Antibody recognition of RBM26

The target was human RNA-binding protein 26 (RBM26).

Target sequence: TKLELRKVPPELNNISKLNEHFSRFGTLVNLQVAYNGDPEGALIQFATYEEAKKAISSTEAVLNNRFIKVYWHRE

Starting antibody Fv, numbered sequentially along each chain: VH: QVQLQESGAGLVKPSETLSLTCGVAGGSFSGYYWSWIRQPPGKGLEWIGEIYHSGSTNYNPSLKSRVTISVDTSKSQFSLKLSSVTAADTAVYYCARLGYSYFPSWGAFDIWGQGTLVTVSS VL: DIQMTQSPSILSASVGDRVTITCRASQSISSWLAWYQQKPGKAPTLVIYDASSLESGVPSRFSGTESGTEFTLTISSLQPDDFATYYCQQYDSYPLTFGQGTKLEIK

All structures and outcomes described here were predicted by computation, and none was tested experimentally.

Trial 1. Three heavy-chain edits were made: histidine 53 to arginine in CDR-H2, and alanine 108 to tyrosine and isoleucine 111 to tyrosine in CDR-H3. The starting antibody could not be placed reliably on the target, so the old residues had no assignable contacts. The variant was an equally poor predicted binder. Its placement was also uncertain, and the starting sequence remained the working design.

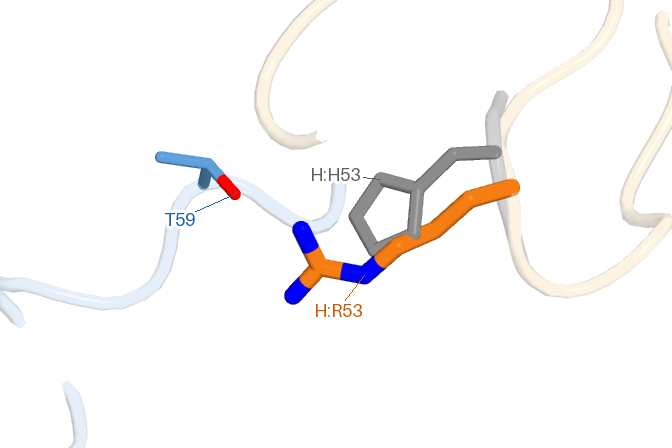
Heavy-chain histidine 53 to arginine is shown near target Thr59, with the old binder laid onto the new pose, the old side chain gray, the new one orange and the target blue. The close-ups each come from a single predicted structure, whose polar contacts are dashed; the description keeps to bonds found in a majority of the models.

Trial 2. Heavy-chain phenylalanine 103 to leucine, in CDR-H3, was combined with alanine 108 to tyrosine and isoleucine 111 to tyrosine. None of the old residues had a known partner. Predicted affinity stayed just as low. Trading one ring for a smaller aliphatic side chain while adding two others produced no defined binding mode, and the edits were dropped.

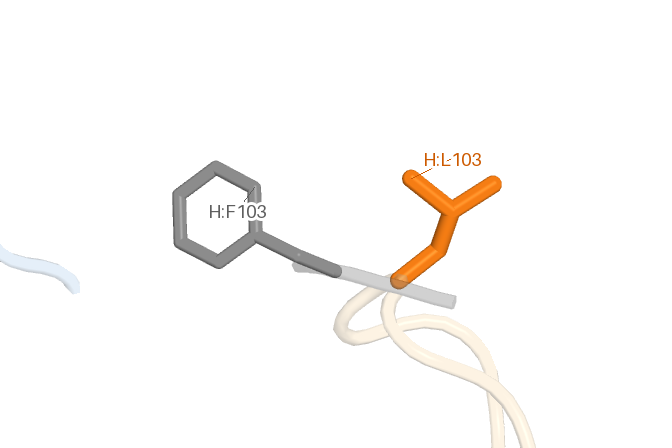
Heavy-chain phenylalanine 103 to leucine is shown with the old binder laid onto the new pose and no target residue within drawing range.

Trial 3. The edits were heavy-chain tyrosine 33 to tryptophan in CDR-H1, heavy-chain tyrosine 52 to leucine in CDR-H2, and light-chain serine 93 to glutamine in CDR-L3. The original contacts were again unknown. As a predicted binder, the variant was no better or poorer than the working design. It found no dependable orientation on the target and was set aside.

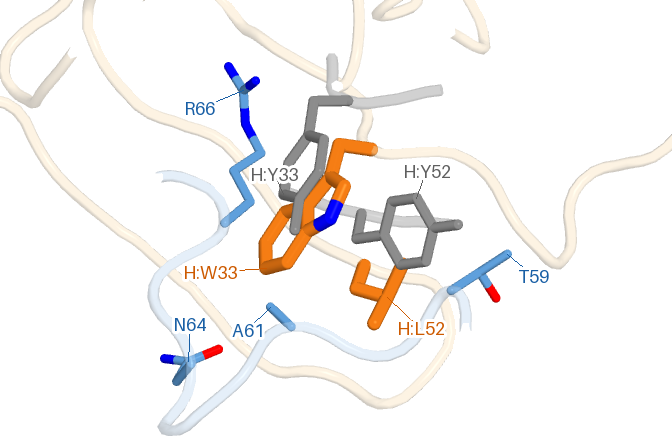
Heavy-chain tyrosine 33 to tryptophan and tyrosine 52 to leucine are shown with target Thr59, Ala61, Asn64 and Arg66.

Trial 4. Light-chain aspartate 50 to glutamate, in CDR-L2, accompanied heavy-chain alanine 108 to tyrosine and isoleucine 111 to tyrosine, all at positions without established contacts. Predicted affinity was unchanged. The longer acid and the two tyrosines left the complex ill-defined, and none was retained.

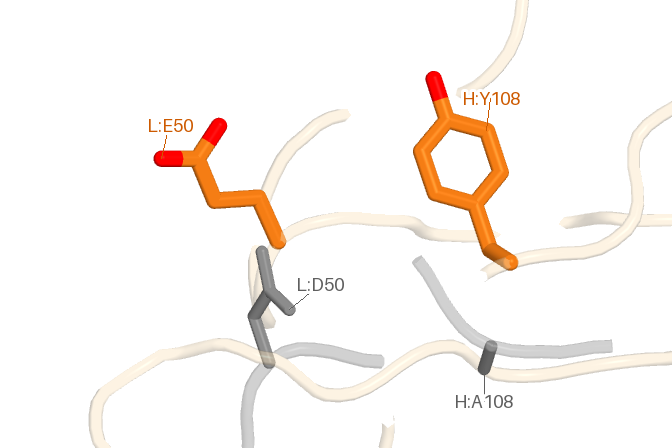
Heavy-chain alanine 108 to tyrosine and light-chain aspartate 50 to glutamate are shown with no target residue near enough to draw.

Trial 5. Heavy-chain serine 54 to arginine, in CDR-H2, accompanied heavy-chain alanine 108 to tyrosine and isoleucine 111 to tyrosine. What the old residues touched was unknown. The variant was a better predicted binder, and all three edits entered the working design. Its placement remained unreliable, so no contact could explain the gain. The tyrosines had brought no improvement in other combinations, which pointed toward Arg54, although it may have needed their help.

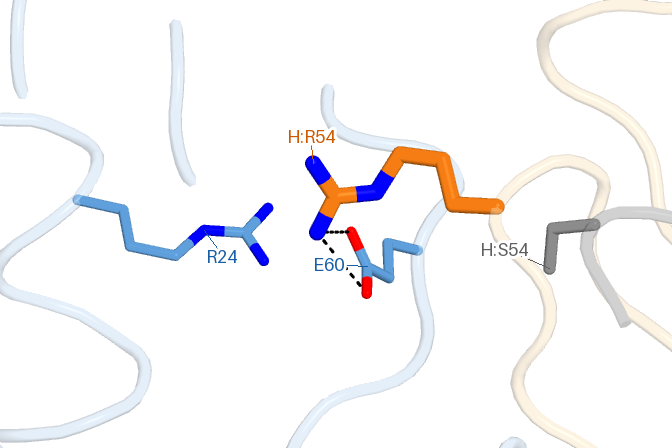
Heavy-chain serine 54 to arginine is shown with target Arg24 and Glu60.

Trial 6. Two edits were made in CDR-H3, whose contacts were still undefined: heavy-chain leucine 98 to glycine and serine 105 to glutamate. Predicted affinity was higher, and both were carried forward. The complex now had a credible arrangement, in which Gly98 formed a backbone hydrogen bond to target Arg66 and Glu105 grazed target Lys69. Removing the leucine side chain may have made room for the arginine or let the loop bend toward it, while the glutamate offered a charge complementary to the lysine. The two contributions could not be separated.

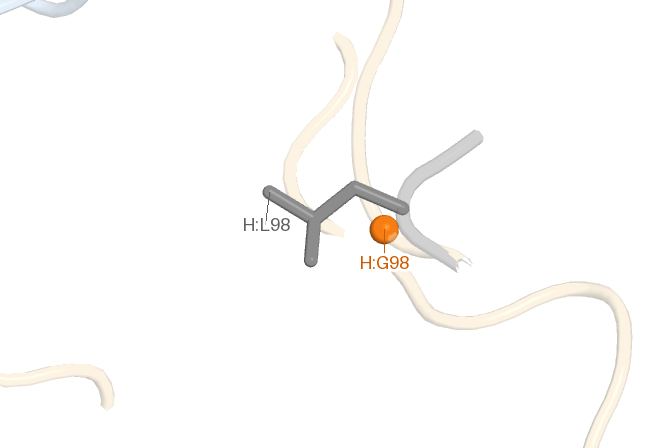
Heavy-chain leucine 98 to glycine is shown with the old binder laid onto the new pose and no target residue within drawing range.

Trial 7. The heavy-chain edits were arginine 54 to serine, glycine 98 to leucine and glutamate 105 to serine. Arg54 had no persistent partner, Gly98 hydrogen-bonded to target Arg66, and Glu105 lay at the edge of contact with target Lys69. The result was a far poorer predicted binder, and the working design stood. The defined binding mode disappeared. This variant differed from the start only by heavy-chain Tyr108 and Tyr111, so those tyrosines alone were evidently insufficient to establish it.

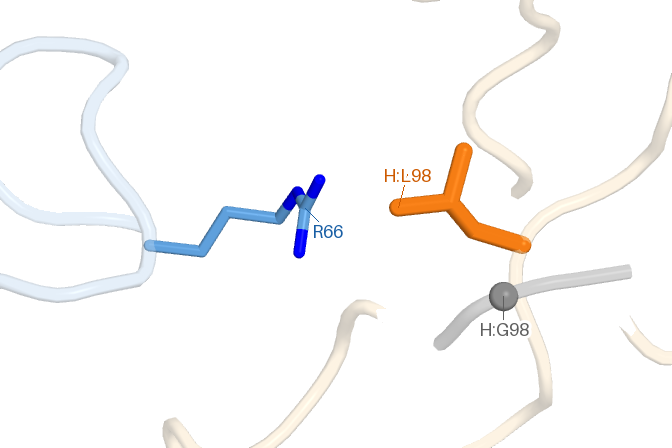
Heavy-chain glycine 98 to leucine is shown with target Arg66.

Trial 8. The single edit was light-chain aspartate 92 to glutamate, in CDR-L3. Asp92 held target Lys7 through both a salt bridge and a backbone hydrogen bond. Predicted affinity was probably lower, and aspartate was kept. Glu92 preserved both interactions and also rested against the lysine, while heavy-chain Glu105 gained a salt bridge to target Lys69. These contacts did not explain a decline. Possibly the longer, more flexible acid was costlier to hold in a place that aspartate already reached.

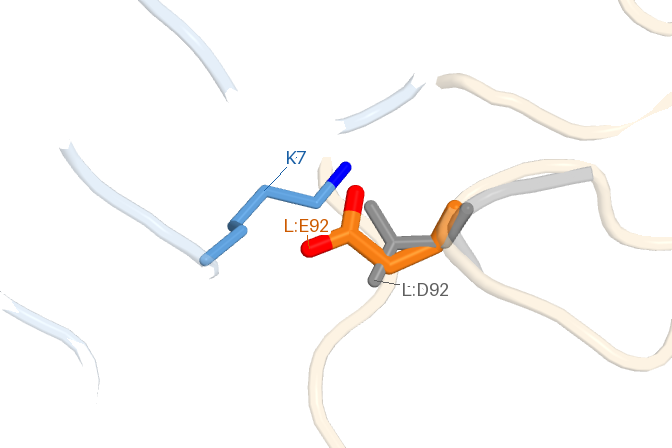
Light-chain aspartate 92 to glutamate is shown with target Lys7.

Trial 9. The heavy chain received arginine 54 to serine, glycine 98 to glutamate and glutamate 105 to serine. Of the old residues, Gly98 bonded through its backbone to target Arg66, Glu105 brushed target Lys69, and Arg54 made no lasting contact. Predicted affinity was far lower, and the edits were discarded. The antibody again lost its defined placement, even though an acid at position 98 might have seemed a natural partner for Arg66. Leucine and glutamate fared alike there, consistent with a need for glycine's small size or flexibility, but both variants also carried the other two edits.

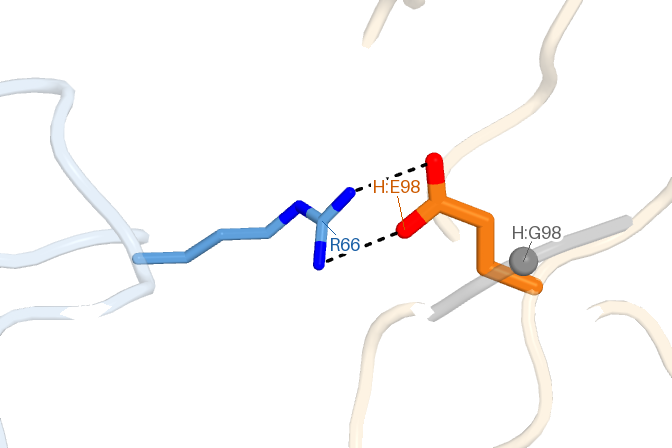
Heavy-chain glycine 98 to glutamate is shown with target Arg66, the old binder being laid onto the new pose.

Trial 10. Light-chain serine 93 to arginine altered a CDR-L3 residue that had only marginal contact with target Phe67. This gave a better predicted binder, which became the working design. Arg93 formed a salt bridge with target Glu40, and heavy-chain Glu105 formed another with target Lys69. The long cationic side chain probably helped by reaching a carboxylate that serine could not. The Lys69 bridge had also appeared in trial 8 without a net benefit, making the Glu40 pairing the likelier cause.

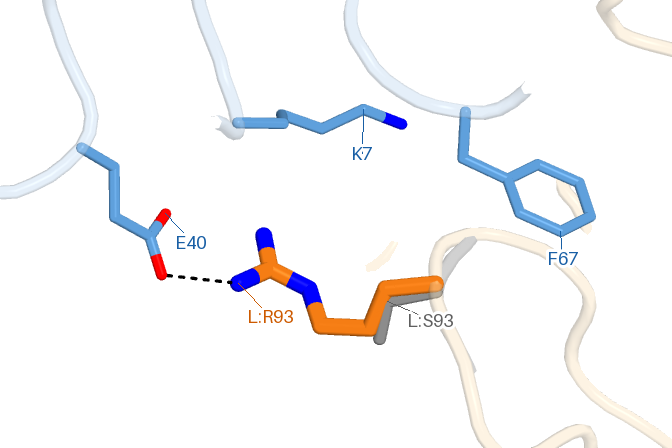
Light-chain serine 93 to arginine is shown with target Lys7, Glu40 and Phe67.

Trial 11. Heavy-chain glycine 107 to tyrosine placed a ring at a CDR-H3 position that had lightly touched target Arg66 and Phe67. Predicted affinity was about the same, and glycine stayed. Tyr107 packed against both residues and hydrogen-bonded to target Lys69. Elsewhere, the heavy chain lost the packing of Tyr102 against target Thr59, the salt bridge from Glu105 to target Lys69, and the backbone hydrogen bond from Trp106 to target Arg66. The loop appeared to accommodate the ring by giving up contacts of similar worth.

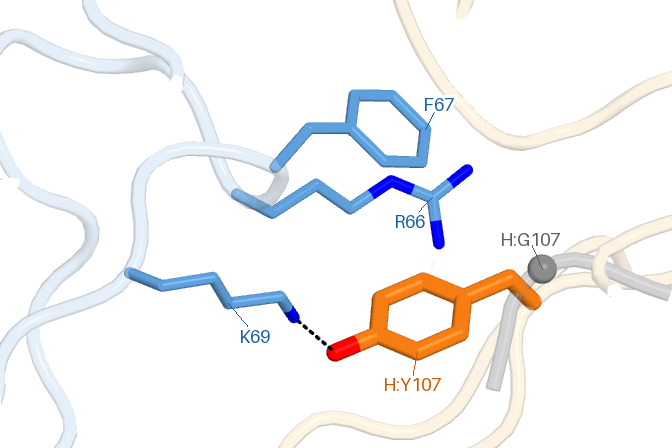
Heavy-chain glycine 107 to tyrosine is shown with target Arg66, Phe67 and Lys69.

Trial 12. Heavy-chain arginine 54 to serine and glutamate 105 to aspartate were combined with light-chain arginine 93 to serine. Arg54 had no regular partner, whereas Glu105 paired with target Lys69 and Arg93 with target Glu40. The variant was a poorer predicted binder and was not adopted. Ser54 was likewise unengaged and Asp105 kept the salt bridge, but Ser93 merely skimmed target Phe67. Heavy-chain Ser56 also lost its hydrogen bond to target Asn64. In light of trial 10, losing the Glu40 bridge was the most plausible cause. A defined complex survived without Arg54, suggesting that the collapses in trials 7 and 9 owed more to position 98, position 105 or both.

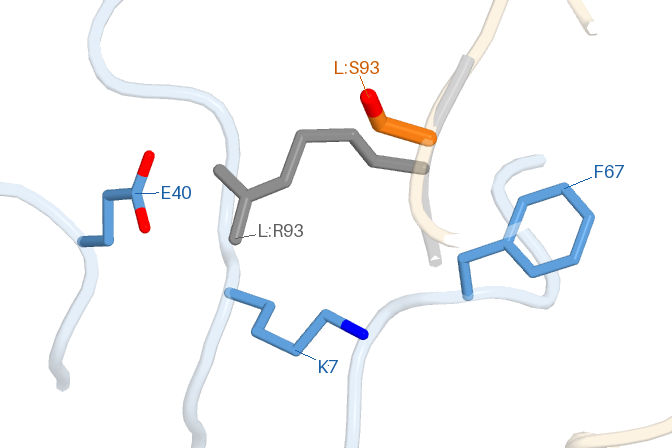
Light-chain arginine 93 to serine is shown with target Lys7, Glu40 and Phe67.

Trial 13. Heavy-chain serine 101 to tyrosine and tyrosine 102 to lysine changed adjacent CDR-H3 residues. Tyr102 lay against target Thr59, which Ser101 only just reached. Predicted affinity hardly moved, and neither edit was kept. Tyr101 took over the packing against Thr59, while Lys102 found no consistent partner. In the same loop, Pro104 gained packing and a backbone hydrogen bond with target Arg66, and Glu105 packed against target Lys69. The bond from heavy-chain Ser56 to target Asn64 was lost. A ring at either position seemed able to cover the threonine, with the other changes roughly cancelling.

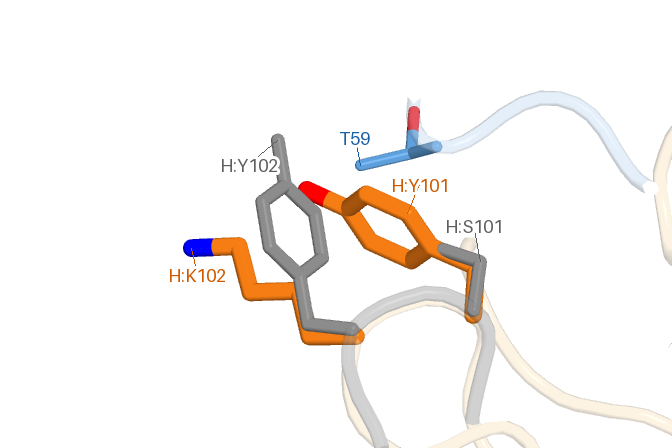
Heavy-chain serine 101 to tyrosine and tyrosine 102 to lysine are shown with target Thr59.

Trial 14. Heavy-chain tyrosine 100 to phenylalanine removed the hydroxyl from a CDR-H3 residue with no sustained target contact. The variant was a comparable predicted binder, and the working design was left as it was. Phe100 did not engage the target either, so the hydroxyl probably mattered little. Heavy-chain Pro104 again gained packing and a backbone hydrogen bond with target Arg66, without evident benefit.

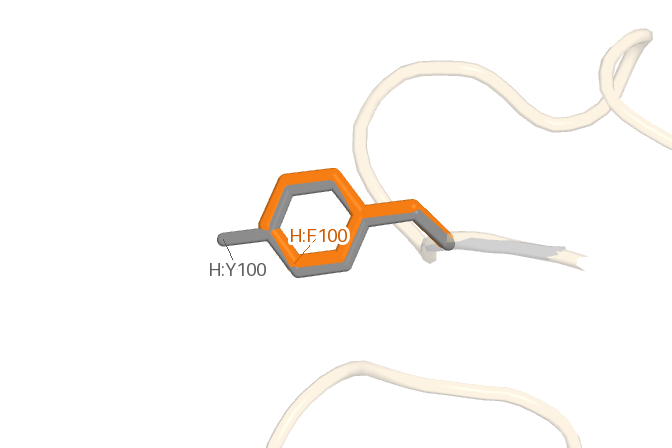
Heavy-chain tyrosine 100 to phenylalanine is shown with no target residue near enough to draw.

The best design overall came from trial 10. It carried heavy-chain Arg54, Gly98, Glu105, Tyr108 and Tyr111, together with light-chain Arg93. Its predicted affinity was far higher than that of the starting antibody, although its interface was modelled with only moderate confidence.

Final sequence: VH: QVQLQESGAGLVKPSETLSLTCGVAGGSFSGYYWSWIRQPPGKGLEWIGEIYHRGSTNYNPSLKSRVTISVDTSKSQFSLKLSSVTAADTAVYYCARGGYSYFPEWGYFDYWGQGTLVTVSS VL: DIQMTQSPSILSASVGDRVTITCRASQSISSWLAWYQQKPGKAPTLVIYDASSLESGVPSRFSGTESGTEFTLTISSLQPDDFATYYCQQYDRYPLTFGQGTKLEIK

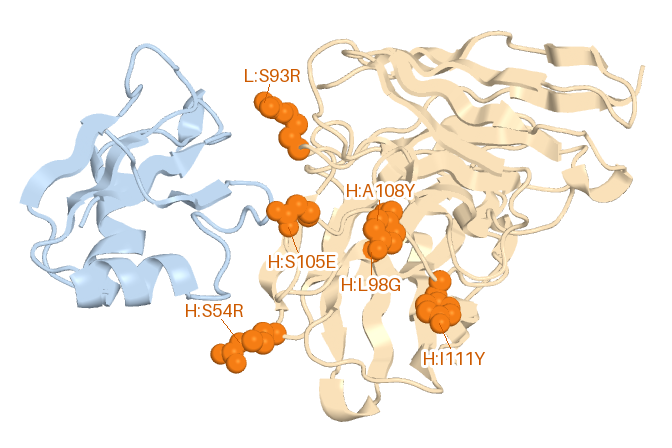
The whole final complex is shown with the target pale blue, the binder pale orange and the side chains that differ from the start as orange spheres.

The predictions favored a binder that enclosed the target loop from Asn64 to Phe67. Target Arg66 was met by four heavy-chain residues: aromatic Tyr33, acidic Glu50, and Gly98 and Trp106 through backbone hydrogen bonds. Heavy-chain Ser56, Thr57 and Asn58 hydrogen-bonded to target Asn64. Light-chain Tyr94 packed against target Asn65 and Phe67, and light-chain Leu96 added a nonpolar surface for Phe67. Most of these binder positions were never varied, so their importance was inferred from contacts alone.

Around this core, the predictions favored complementary charges: an acid, probably best aspartate, at light-chain 92 for target Lys7, arginine at light-chain 93 for target Glu40, and an acid at heavy-chain 105 for target Lys69. A tyrosine at heavy-chain 101 or 102 served to cover target Thr59. Added bulk at heavy-chain 107 only exchanged one set of contacts for another. The changes to avoid, on these predictions, were giving up light-chain Arg93 and, above all, replacing heavy-chain Gly98 with a larger residue while removing the acid at heavy-chain 105.